A glutamate on an exposed helix sat at the center of this binding site, surrounded by an arginine, a tryptophan and a threonine from the binder. The target was a Roadblock/LAMTOR2 domain-containing protein from Gammaproteobacteria, and the binder was a 122-residue nanobody. All structures here were modeled, and all binding outcomes were predicted from them rather than measured.

Target sequence: MSNSLHENIEVIESGYEFLLAYAAQGRESDDGSDTRATLSRMSDATVAIVTSLGDEDGEFPAVVVDDSRKAGAAIRLVLGQDKISSELVDNLNASIHLRALLTDLFLLSETGNSNQRD

Starting nanobody: QVQLVESGGALVQPGGSLRLSCAASGFTSSISSERWYRQAPGKEREWVATIYSRGGVTAYEDSVKGRFTISRDDARNTVYLQMNSLKPEDTAVYYCAKGGFMPGGETFIDSWGQGTQVTVSS

A model of the two together, with the target as the first chain:
Amino acid sequence: MSNSLHENIEVIESGYEFLLAYAAQGRESDDGSDTRATLSRMSDATVAIVTSLGDEDGEFPAVVVDDSRKAGAAIRLVLGQDKISSELVDNLNASIHLRALLTDLFLLSETGNSNQRD
Amino acid sequence: QVQLVESGGALVQPGGSLRLSCAASGFTSSISSERWYRQAPGKEREWVATIYSRGGVTAYEDSVKGRFTISRDDARNTVYLQMNSLKPEDTAVYYCAKGGFMPGGETFIDSWGQGTQVTVSS
Repeated sequence: MSNSLHENIEVIESGYEFLLAYAAQGRESDDGSDTRATLSRMSDATVAIVTSLGDEDGEFPAVVVDDSRKAGAAIRLVLGQDKISSELVDNLNASIHLRALLTDLFLLSETGNSNQRD
Repeated sequence: QVQLVESGGALVQPGGSLRLSCAASGFTSSISSERWYRQAPGKEREWVATIYSRGGVTAYEDSVKGRFTISRDDARNTVYLQMNSLKPEDTAVYYCAKGGFMPGGETFIDSWGQGTQVTVSS
């Protein structure tokens, strides 16, 4: 797995950790929070994953690409809002699309790097 | 199971700095990240910062971003939390933890340290 793909996976995972913490803050607005920047980096990472895997042969890369597009679309829906409440992020965190992508990335990391991690 | 030992907690004045250390011993499996949490009296333990082992990506909770820096020294098997511009609101017991993501995106914590007390007051 390339360093770029590797970093994009970590961006999505660490972003999700941030979003879980934000969802617990009970905010009505993202003013003064890094929530929008976090979502933007995650969205960019989903696009980068699609680009990185889009030419790979095989069934599982195609699954990851599809789930990356779906999760990215959900993230961008939230980014389109004037205010991003903790409740809205809690709903995004529960999204089957985002959770499916996180599962894919876990599986990809665990199986694709059994030898040498370069 | 890995054993984690935090150190570096102290009493400091507002605006001061501290560096916390978390030394790990024992075997660690394919754990992908190291984390700091904190717990103030009467509150739930809350996430503070994470560092990933492979890509080195870091993430911070809103209230500490720009003031705290998580880092790792692989040679010493130690994780640090550099805390600058400390505020009374940062007063808490700080815990390091090792863990990762489960399928489906849930985080798990494999091991916790014993905690180190940070007190920020004049």

That glutamate, target E17, formed a salt bridge with binder R35 and hydrogen bonds with binder W47 and T50. The nanobody's CDR2 loop lay over target E10, its CDR3 reached target Y16, T103 and F106, and its framework met target residues from F18 to D34. Each mutant was made from, and compared with, the working design, meaning the best sequence up to that point.

## Mutant 1: G55→D

G55→D in CDR2 was predicted to impair binding severely and was not kept. The glycine's backbone had hydrogen-bonded to target E10. The mutant could not be placed reliably on the target, so its contacts were unknown, but repulsion between the new aspartate and E10 was a plausible cause.

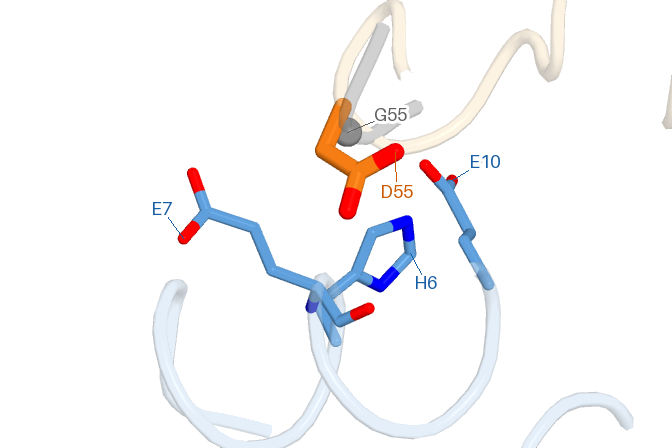
G55→D laid onto the earlier design's pose near target H6, E7 and E10, with the old residue gray, the new one orange and target residues blue. The close-ups each come from a single predicted structure, whose polar contacts are dashed; the description keeps to bonds found in a majority of the models.

## Mutant 2: G56→E

At the next position, G56→E gave a large predicted loss, leaving the starting sequence in place. This glycine had also offered its backbone to target E10, and again no dependable model of the complex emerged. A glutamate may have brought unwelcome negative charge to the loop that cradled E10.

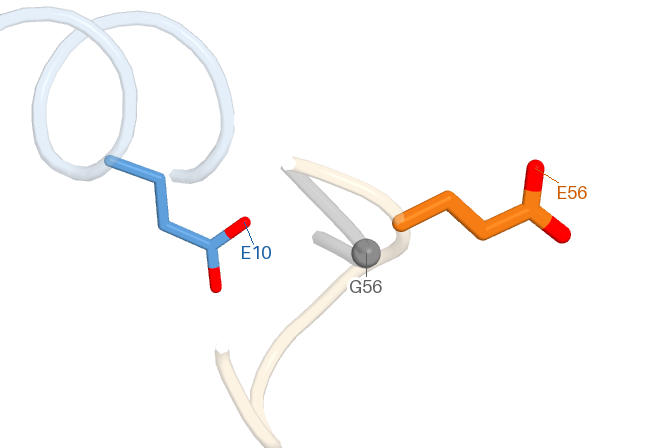
G56→E beside target E10.

## Mutant 3: P103→N

The CDR3 substitution P103→N was predicted to be very harmful and was dropped. Proline had rested against target F106, whereas the mutant's binding geometry was uncertain. A polar amide was probably a poor replacement for a nonpolar surface beside that aromatic ring.

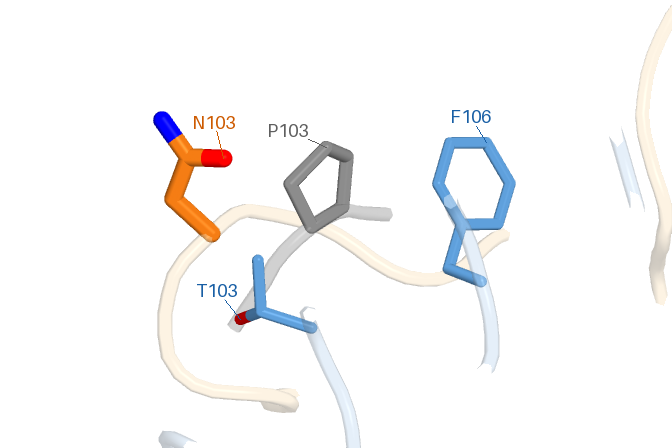
P103→N with target T103 and F106.

## Mutant 4: F101→M

With F101→M in CDR3, the nanobody was predicted to bind more tightly, and this mutant became the working design. Phenylalanine had lain against target E13 and Y16, while methionine kept only the E13 contact. The contacts alone did not explain the gain, though a flexible side chain may have fitted more easily than a rigid ring.

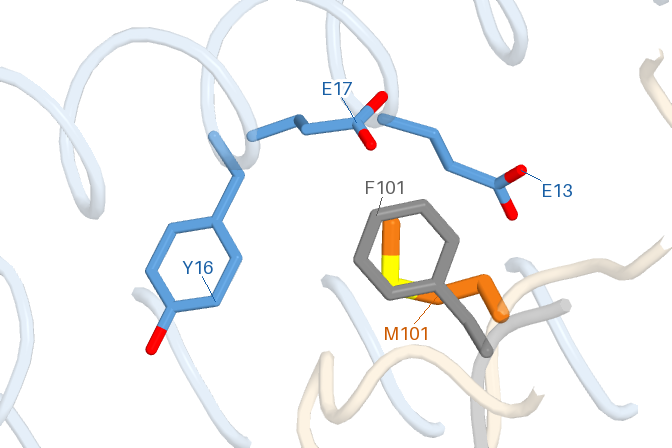
F101→M near target E13, Y16 and E17.

## Mutant 5: T107→I

T107→I, also in CDR3, was predicted to improve binding and was carried forward alongside M101. Threonine had only grazed target E17. Isoleucine packed against it, and binder M101 picked up a contact with target Y16. Glutamate has a short hydrocarbon stem beneath its charge, which the larger, nonpolar isoleucine may have covered better.

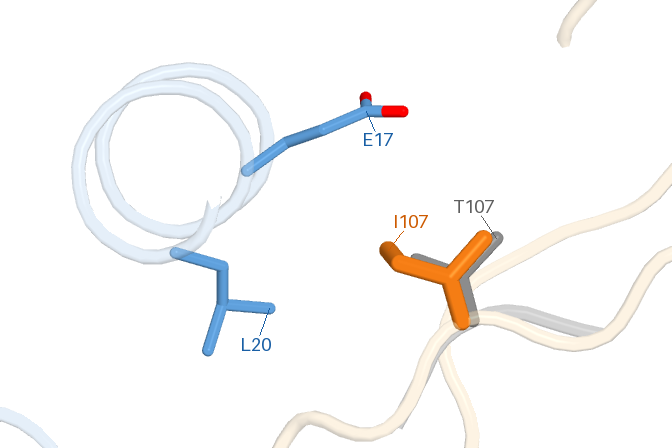
T107→I with target E17 and L20.

## Mutant 6: V57→S

A predicted loss followed V57→S in CDR2, so valine stayed. Serine preserved the backbone hydrogen bond to target E10 and added a side-chain bond, but gave up valine's contact with target V11. At target E17, binder Y52 gained a hydrogen bond while binder R35 lost its packing. The added polar contacts apparently did not repay the lost packing.

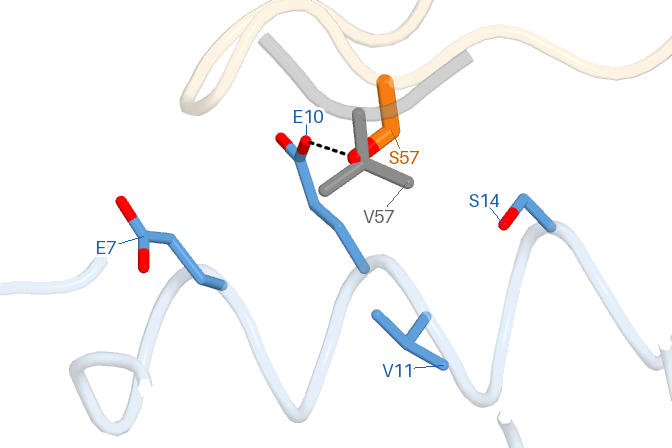
V57→S among target E7, E10, V11 and S14.

## Mutant 7: R35→Y

The R35→Y mutant, altered in CDR1, was predicted to bind far more weakly and was set aside. Tyrosine still touched target E17 but could not replace arginine's salt bridge. Binder T50 and Y52 gained contacts along the same helix, while binder V57 slipped off target V11. The missing positive charge was the likeliest cause.

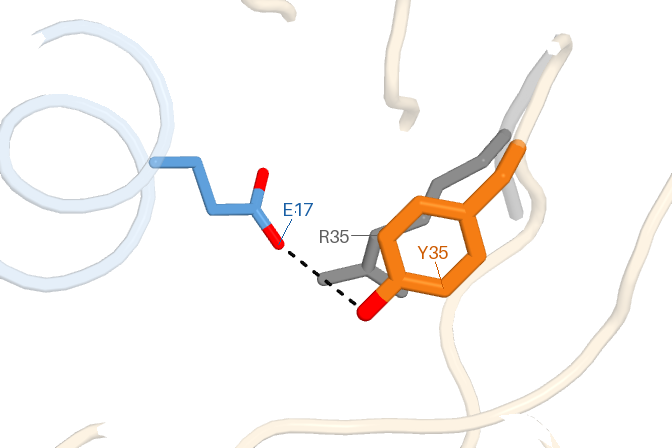
R35→Y beside target E17.

## Mutant 8: G105→M

G105→M in CDR3 was predicted to be strongly harmful, and glycine was retained. It had scarcely brushed target Y16, L20 and L102. Methionine lay against target Y16, R99, L102 and T103, with a backbone hydrogen bond to Y16, but binder G104 lost its bond to target T103. Making room for the side chain may have distorted the loop at a cost greater than the new contacts could offset.

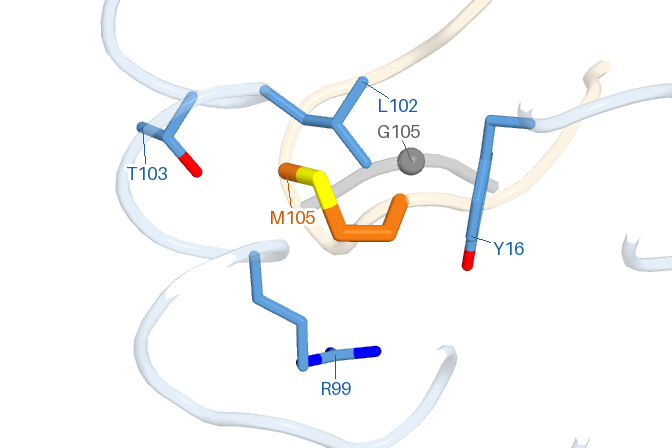
G105→M with target Y16, R99, L102 and T103.

## Mutant 9: R35→D

Reversing a charge with R35→D produced a large predicted loss, so arginine remained. The salt bridge and packing with target E17 gave way to a close approach of negative charges, and a new contact between binder I107 and target L20 did not compensate. Together with the tyrosine mutant, this suggested that E17 needed a positive partner here.

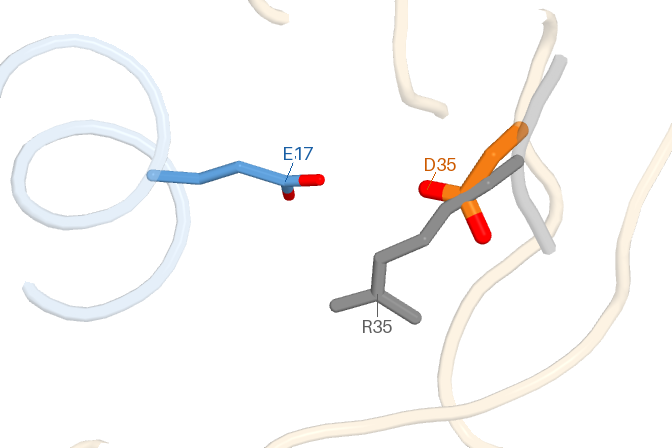
R35→D beside target E17.

## Mutant 10: G56→N

G56→N was predicted to be harmless but offered no advantage and was not adopted. Asparagine made no lasting target contact, the backbone of binder residues 55 to 57 released target E10, and binder V57 left target V11. Instead, the backbone of binder S53 bonded to E10, and binder T50 and Y52 gained contacts with target E17. This rearrangement seemed to balance the losses, hinting that glutamate's charge or length had been the earlier problem at this position.

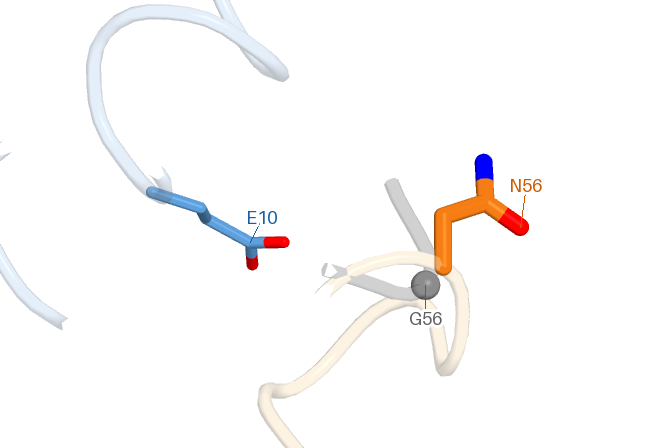
G56→N near target E10.

## Mutant 11: Y52→D

In CDR2, Y52→D was predicted to impair binding and was discarded. Tyrosine had spanned target E10, E13 and S14, whereas aspartate touched only the like-charged E10. Binder residues 55 to 57 also lost their backbone bonds to that glutamate. Both reduced coverage and repulsion could have contributed.

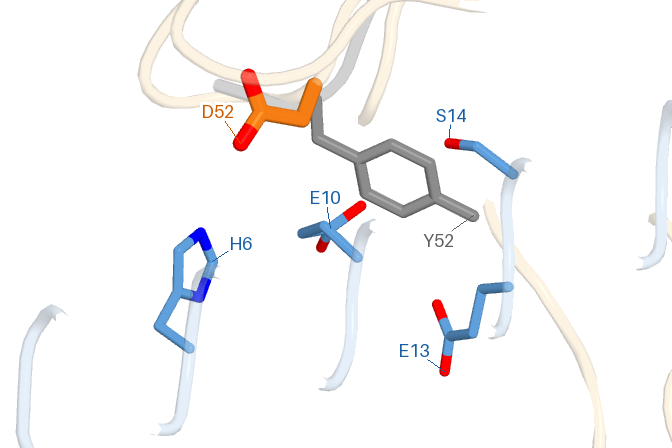
Y52→D with target H6, E10, E13 and S14.

## Mutant 12: V57→W

V57→W led to a large predicted loss and was not carried forward. Tryptophan kept valine's contacts with target E10 and V11. Farther away, binder R35 and I107 stopped packing against target E17, although binder Y52 gained hydrogen bonds to target E13 and E17. The bulky ring may have shifted how the nanobody sat. Taken with serine, it pointed to a preference for a modest nonpolar side chain.

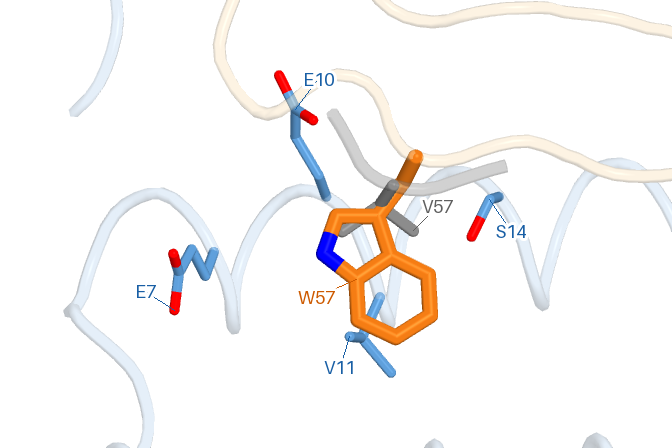
V57→W among target E7, E10, V11 and S14.

## Mutant 13: I31→F

Predicted binding was essentially unchanged by I31→F in CDR1, and the working design kept isoleucine. That residue had touched target S109, while phenylalanine found no consistent partner. The contact was probably peripheral and contributed little.

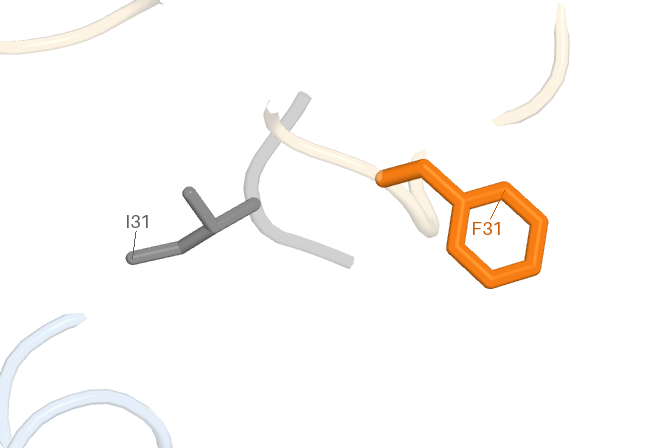
I31→F with the old binder laid onto the new pose and no target residue close enough to draw.

## Mutant 14: Y52→V

With Y52→V, the nanobody was predicted to bind much more weakly, so tyrosine stayed. Valine reached target E10 but not E13 or S14. Binder V57 also lost its backbone bond to E10, and binder M101 left target Y16. Since neutral valine fared even worse than aspartate, losing tyrosine's broad ring seemed a better shared explanation than charge.

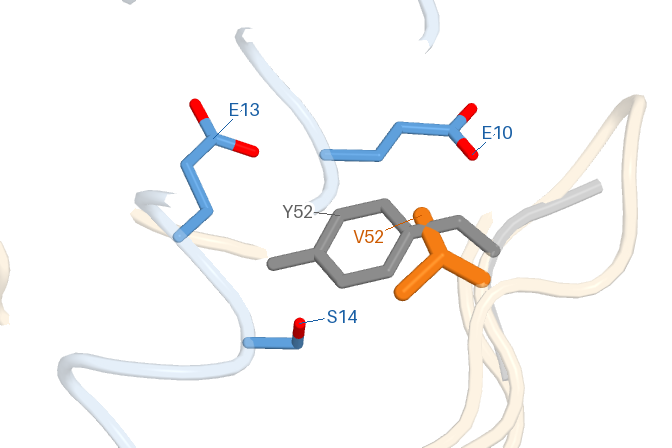
Y52→V with target E10, E13 and S14.

## Mutant 15: M101→L

M101→L was predicted to be harmful and was not kept. Leucine contacted target E13 and Y16 just as methionine had, and binder I107 additionally reached target L20, so the contacts gave no clear reason. Methionine's unbranched chain may simply have suited this spot better than either leucine or phenylalanine.

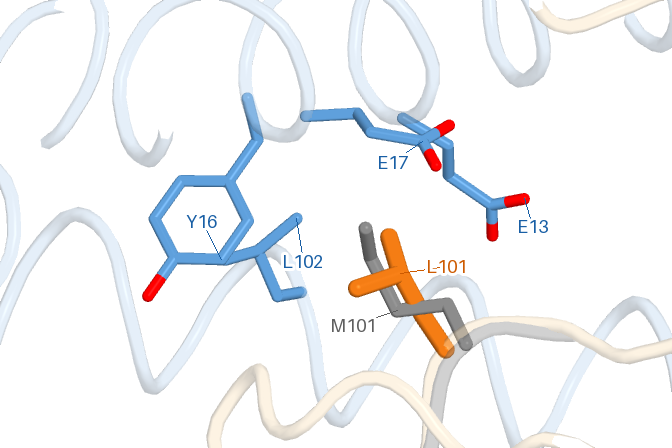
M101→L near target E13, Y16, E17 and L102.

## Mutant 16: M102→G

M102→G in CDR3 brought a predicted gain and entered the working design. Methionine had made only glancing contact with target F106, and glycine merely skimmed target L102 and F106, which did not account for the result. Removing a little-used side chain may have relieved crowding or let the loop relax.

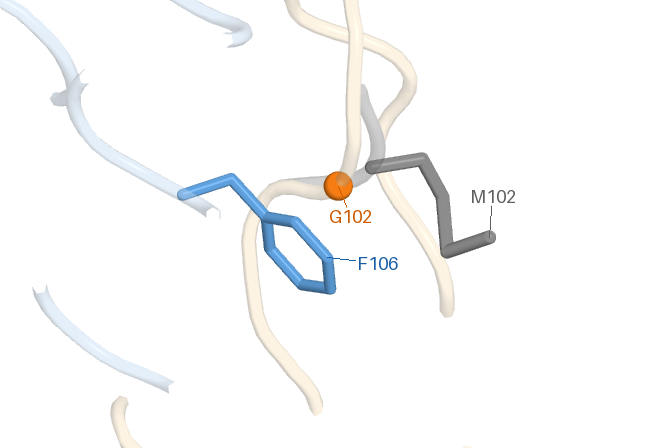
M102→G beside target F106.

## Mutant 17: P103→V

P103→V was predicted to be about neutral, and proline was retained. Valine leaned on target F106 as proline had. Set against the asparagine mutant, this suggested that a compact nonpolar surface mattered more than proline's rigidity, although the two substitutions were made in different CDR3 backgrounds.

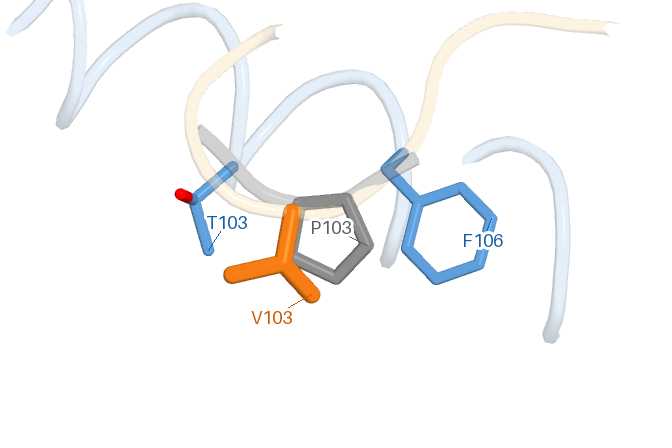
P103→V with target T103 and F106.

## The resulting design

The best design overall was mutant 16, which combined F101→M + M102→G + T107→I. It was predicted to bind far more tightly than the starting nanobody, and its interface was modeled with confidence.

Final nanobody: QVQLVESGGALVQPGGSLRLSCAASGFTSSISSERWYRQAPGKEREWVATIYSRGGVTAYEDSVKGRFTISRDDARNTVYLQMNSLKPEDTAVYYCAKGGMGPGGEIFIDSWGQGTQVTVSS

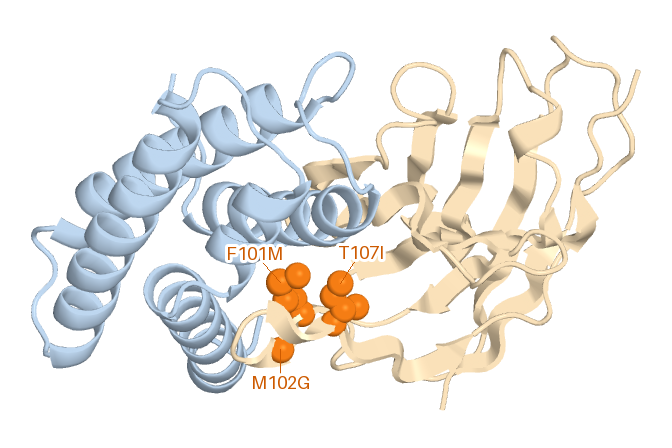
The whole final complex, with the target pale blue, the binder pale orange and the side chains that differ from the start as orange spheres.

Against this target, the predictions favored a binder built around the glutamates of one helix. Target E17 was best served by a positive charge at binder position 35 and nonpolar packing from isoleucine at 107. Around target E10, the preferred CDR2 had a broad tyrosine at 52, a modest nonpolar valine at 57, and glycines at 55 and 56 offering backbone hydrogen bonds, with asparagine tolerated at 56. Binder W47 and T50 also held target E17, and binder D62 and K65 formed salt bridges with target R27 and D34, respectively, though these positions were never varied.

In CDR3, the models favored flexible methionine at 101 against target E13 and Y16, glycines at 102 and 105, and proline or valine at 103 against target F106. They argued against acidic residues near target E10 or E17, a small side chain at binder position 52, polar replacements at 57 or 103, and added bulk at 57 or 105, even when that bulk created new contacts.